The patch of the type II restriction enzyme HaeIII that concerns us here is built mostly from β-strands, with loops around them and a short stretch of helix at one side. It mixes greasy side chains with charged and polar ones. The binder we bring to it is a 66-residue minibinder.

The target sequence: MSNKSNDNGRAYEFAFINELGRIATQNQNINIEKNSSYYVVEKSWSTLSDLEKEKYTKSAIAGINLITSLEPIIEDGNGVLNLKIQADNKGELGDIRDILIQRENINWEIGLSLKHNHFAVKHSRLSHKIDFSEKWFQLPSSQNYWDNILPIFEKLEIYKKDKIKWRELSNKEDCIYYPILKSFIAEIKEKYDKYNSIVPQRMVEYLLGYFDFYKIISQDNKKLTSIQSFNLRGTLNKPSKKRKADIFIPVANLPTRIIDIDFKPNSKNTVELYLDKGWQFSFRIHNASTIIEPSLKFDIKLIGVPATIICLETPWEE

The starting binder: MRKYRIYNYREDQAQRAYHAAERLFRRAYEESNGEIDDEELLKLMFKFLERELGLNPRDLEYLRRR

All structures and outcomes here are model predictions, so experiments might tell a different story.

Each design is compared with the parent sequence, meaning the best one so far. That is initially the starting binder, which the model cannot place on the target with any confidence.

The first design combines K3A, in the binder's opening loop, with F48D, in its second helix. Neither old residue has a known partner on the target. The pair may leave the binder about as potent as the parent sequence, in the model's estimate. Its position stays uncertain, so even swapping an aromatic ring for an acid tells us little, and neither change is kept.

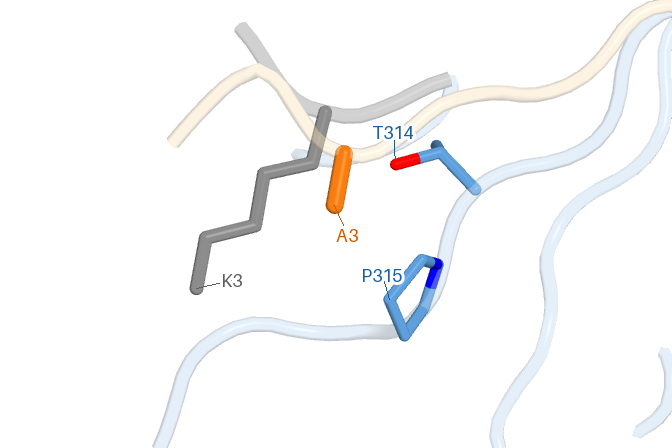
K3A near target T314 and P315, with the old side chain in gray, the new one in orange and target residues in blue. Only one of the repeated predictions is pictured each time, with dashes for its possible hydrogen bonds; the description keeps to bonds found in a majority of the models.

Next come Y4H in the opening loop and Q13R in the first helix, again at positions with no established contacts. The model says they weaken the interface. One change shrinks an aromatic ring and the other replaces a neutral amide with a long, positive side chain, but without a reliable complex we cannot blame either. Both are dropped.

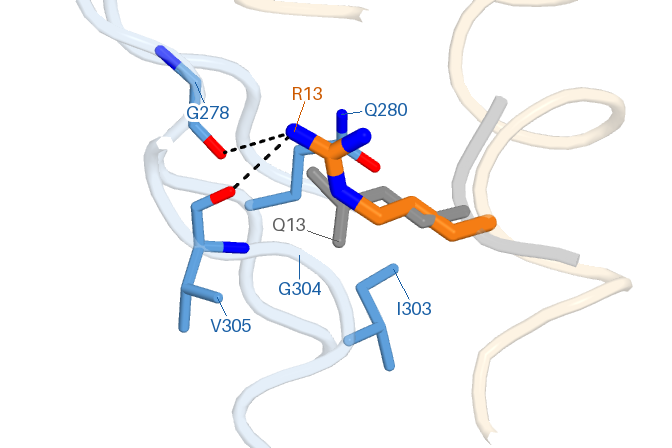
Q13R with target G278, Q280, I303, G304 and V305.

K3E, I6N and Y7F all fall in the opening loop, whose contacts are unknown. They reverse a charge, make a greasy residue polar and remove a hydroxyl. Relative to the parent sequence, the predicted interaction is neither stronger nor weaker. No clear binding arrangement emerges, and the parent sequence stays.

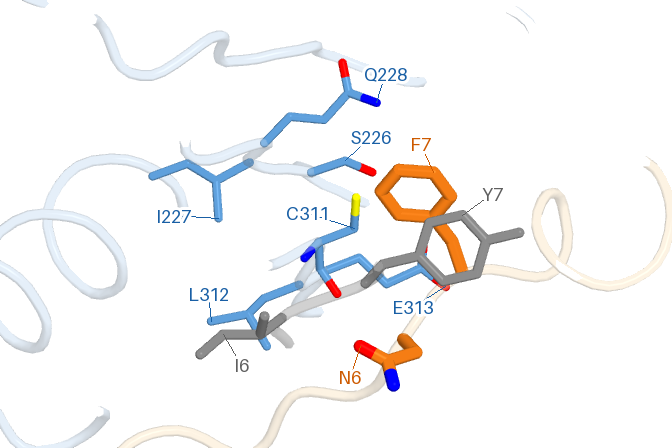
Y7F and I6N, with the old binder laid onto the new pose, beside target S226, Q228 and C311 to E313.

M1K puts a charge on the binder's first side chain, while L53I moves a branch point in the second helix. We have no trustworthy contacts for either original residue. With these changes, the modelled association seems to hold. The binder is still adrift, however, so this is weak evidence of tolerance, and neither is adopted.

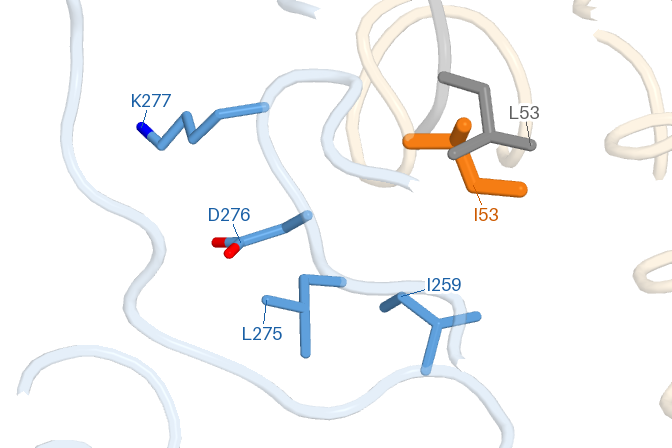
L53I beside target I259, L275, D276 and K277.

Another design spreads out, with N8S in the opening loop, R27Q in the first helix and E52D in the second. None of the old residues can be assigned a partner. Together, the changes may make the binder less potent, the prediction suggests. Aspartate has less reach than glutamate and is a poorer helix former, which could matter, but there are no dependable contacts to check. The set is discarded.

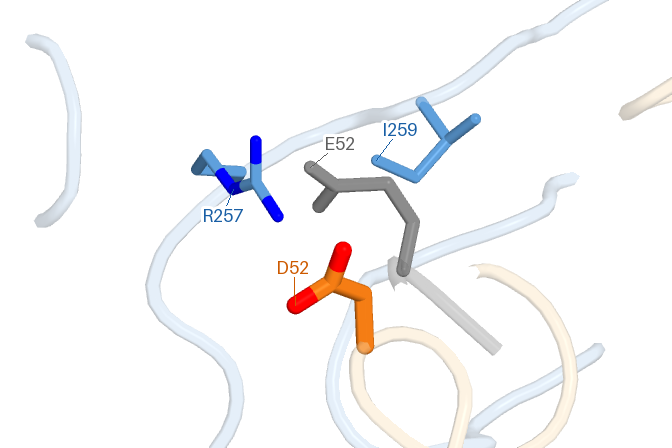
E52D with target R257 and I259.

Y4F and I6L are conservative swaps in the opening loop, and they arrive with a charge reversal, E52K. What these positions touch is unresolved. The model says the changes leave the interface roughly as it was. Since it still cannot settle on a placement, it may simply have little to lose from the flipped charge. We stay with the parent sequence.

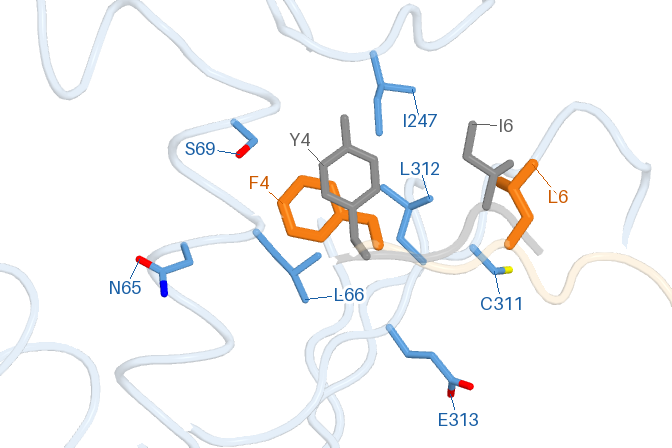
Y4F and I6L among target residues including L66, I247, C311 and L312.

Y4K and Q13V revisit two binder positions that have no defined contacts, trading a ring for a charge and an amide for a branched hydrocarbon. Relative to the parent sequence, they make the predicted interaction weaker. Valine cannot hydrogen bond through its side chain and suits helices poorly, though that is only a guess at the cause while the complex is undefined. Neither change survives.

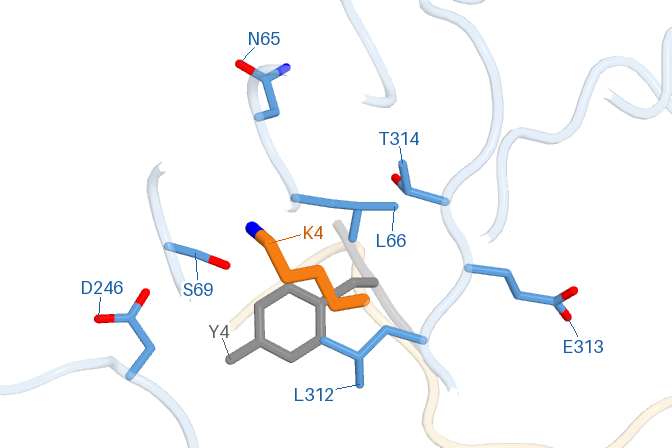
Y4K with target N65, L66, S69, D246 and L312 to T314.

R5N and R16F remove arginines from the opening loop and first helix, and F48L removes a ring from the second helix. Their partners on the target are likewise unknown. With these changes, the modelled association seems to deteriorate. No credible placement appears to explain why, and the design is set aside.

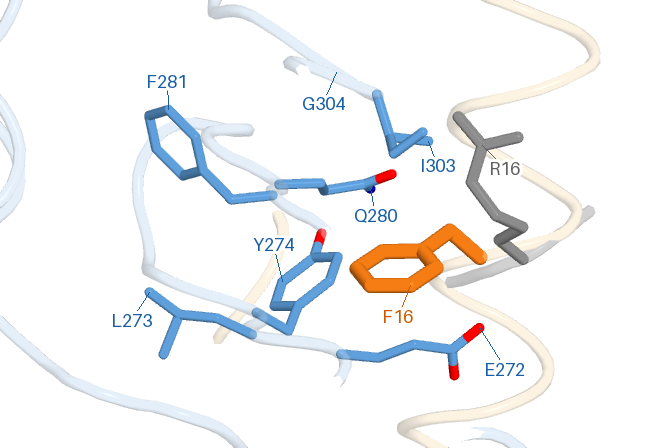
R16F near target residues including E272, Y274, Q280 and I303.

R10E and Q13L alter neighbouring turns of the first helix, and F48W enlarges the ring in the second. Again, we cannot say what the old side chains touch. This combination is predicted to leave the binder less potent than the parent sequence. Reversed charge, lost hydrogen bonding and extra bulk are all candidates, and the uncertain structure cannot separate them. None is retained.

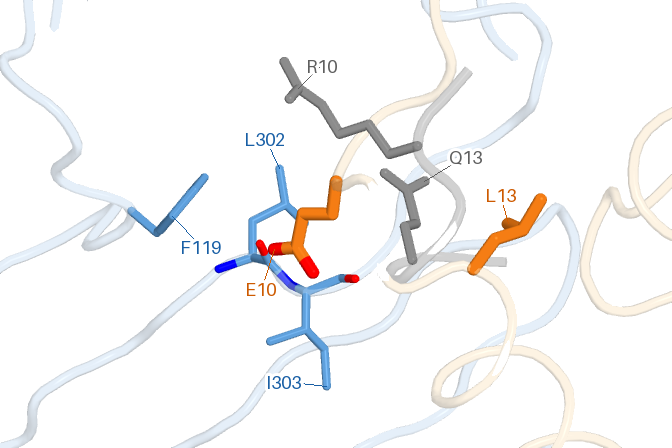
Q13L and R10E, with the old binder laid onto the new pose, alongside target F119, L302 and I303.

Y4I, I6V and R16I install β-branched, greasy residues at positions whose contacts remain undetermined. The model says they weaken the interface. The binder finds no convincing seat, so the cause stays open, although both designs that have replaced R16 have fared worse. The parent sequence is unchanged.

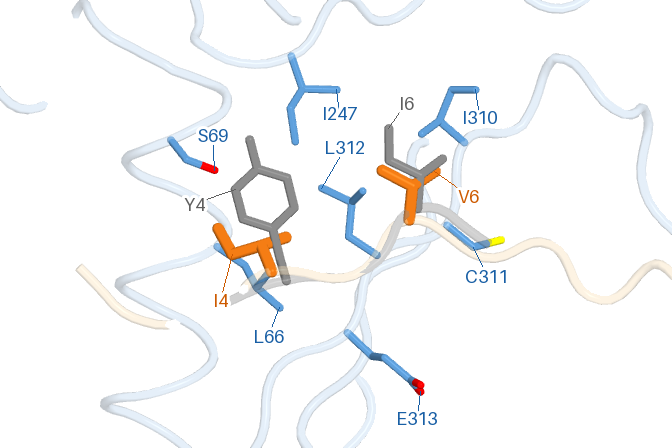
Y4I and I6V near target L66, S69, I247 and I310 to E313.

R10M, Q13L and A17D rework one face of the first helix, where no contacts are yet established. Relative to the parent sequence, they make the computed interaction weaker, and they are rejected. There is no dependable complex to interpret. Still, every design that has replaced Q13 has lost ground, always in company with other changes.

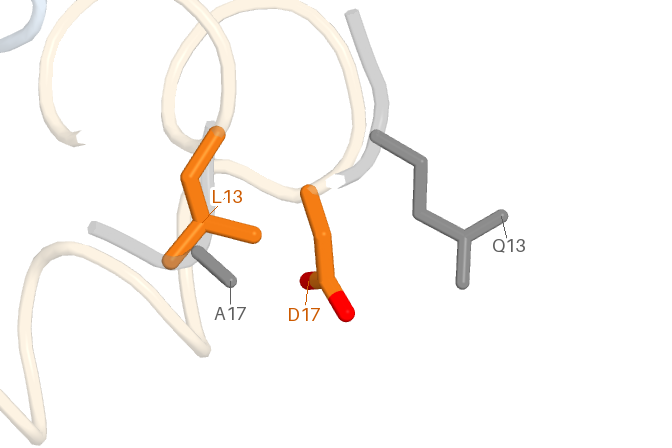
Q13L and A17D, with the old binder laid onto the new pose and no target residue close enough to draw.

K3G removes a side chain from the opening loop, and Y9F removes a hydroxyl from the first helix. Neither old residue has an identifiable partner. With this pair, the modelled association seems to improve, and the design becomes the new parent sequence.

Now the model places the binder confidently. The backbone of G3 hydrogen bonds to target T314, while F9 nestles against target F119, Q228, L302, I303, G304, V305 and C311. That patch is largely nonpolar, so phenylalanine plausibly fits it without the cost of burying a hydroxyl. Glycine may also let the loop bend toward the target. Because the changes come together, neither can take sole credit.

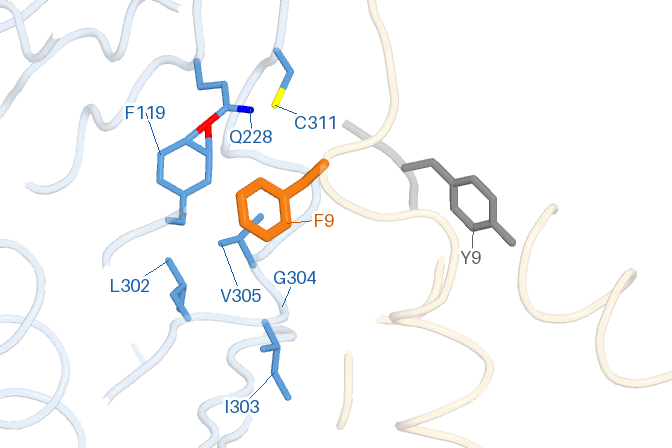
Y9F, with the old binder laid onto the new pose, among target F119, Q228, L302 to V305 and C311.

Q13R, R16A and R27Q all lie in the first helix. In the parent sequence, Q13 hydrogen bonds to the backbones of target G278 and V305, rests against G304, and uses its own backbone to bond with Q280. Binder R16 lies against target Y274 and I303, and hydrogen bonds to Q280 and the backbone of I303. R27 makes no lasting contact.

By the model's account, these changes may render the binder far less potent, and its placement becomes uncertain again. Alanine cannot supply the reach or hydrogen bonds of R16, and arginine is probably a poor stand-in for the compact amide of Q13, which can both donate and accept. This would fit the earlier setbacks at both positions, though neither is ever changed alone. The parent sequence stands.

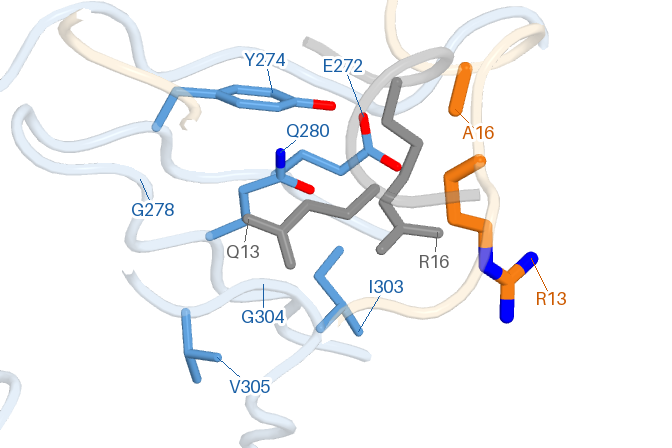
Q13R and R16A, with the variant laid onto the earlier design's pose, near target residues including Y274, G278, Q280, I303 and V305.

A20L enlarges a residue of the first helix that touches target Y274. It comes with I36L in a loop and P57A in the third helix, where the old residues have no consistent contact with the target. The model says the trio greatly strengthens the interface, and all three are carried forward.

L20 keeps the contact with Y274 and also reaches target D260, probably filling space that alanine leaves empty. L36 and A57 still make no persistent contact, but they could help through the binder's own fold, so leucine at 20 is only the likeliest contributor. The interface also shifts elsewhere. Binder M1 gains contact with target L66 and S69, and R10 gains a hydrogen bond to the backbone of V305. Meanwhile, binder Y4 leaves target L66, and F9 leaves Q228 and L302.

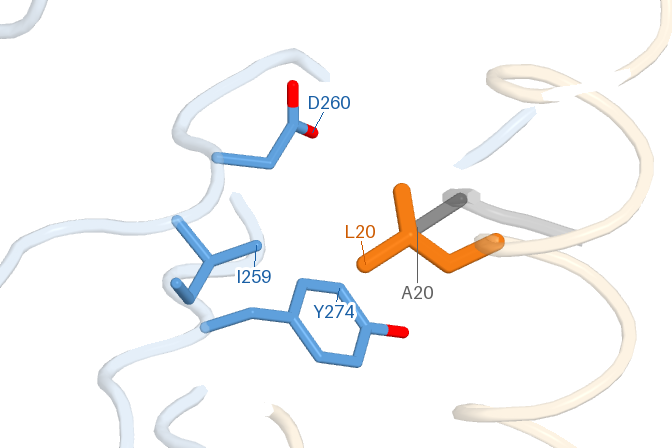
A20L with target I259, D260 and Y274.

That design is the best overall. It carries K3G, Y9F, A20L, I36L and P57A, has a confidently modelled interface, and is predicted to bind far better than the starting sequence.

The final binder: MRGYRIYNFREDQAQRAYHLAERLFRRAYEESNGELDDEELLKLMFKFLERELGLNARDLEYLRRR

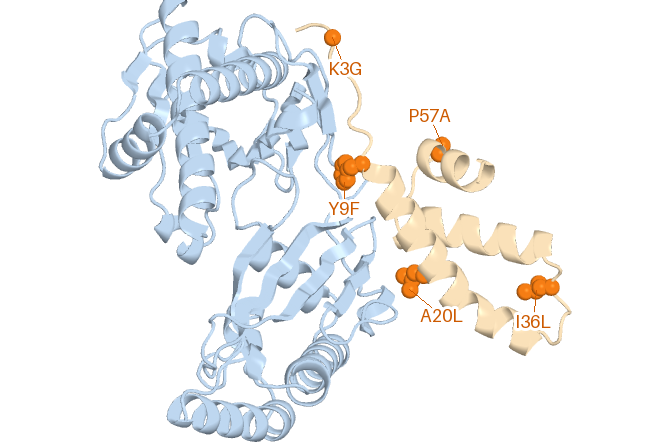
The whole final complex, with the target in pale blue, the binder in pale orange and side chains that differ from the start as orange spheres.

What the predictions favor on this target is a helix that places nonpolar side chains on either side of a hydrogen-bonding centre. Binder position 9 suits phenylalanine against target V305 and C311, and position 20 suits leucine against Y274 and D260. Between them, R10, Q13 and R16 supply polar groups that reach the target's backbone at G278, I303, V305 and P306.

The opening loop, with glycine at 3, adds a strand-like pairing, in which the backbones of binder R5 and Y7 bond to those of target E313 and C311. R5 also forms a salt bridge with E313, and the ring of Y4 covers target I247 and L312. From the second helix, greasy F48 and L53 meet target I259, while acidic E52 pairs with target R257. These preferences rest mainly on the final structure, since the changes tried there all precede a reliable placement.

The clearest thing to avoid is replacing Q13 or R16, as every design that does so is predicted to bind worse. Replacing R10, or putting histidine, lysine or isoleucine at 4, also accompanies poorer predictions, but those designs each alter Q13 or R16 too, so that warning is less certain.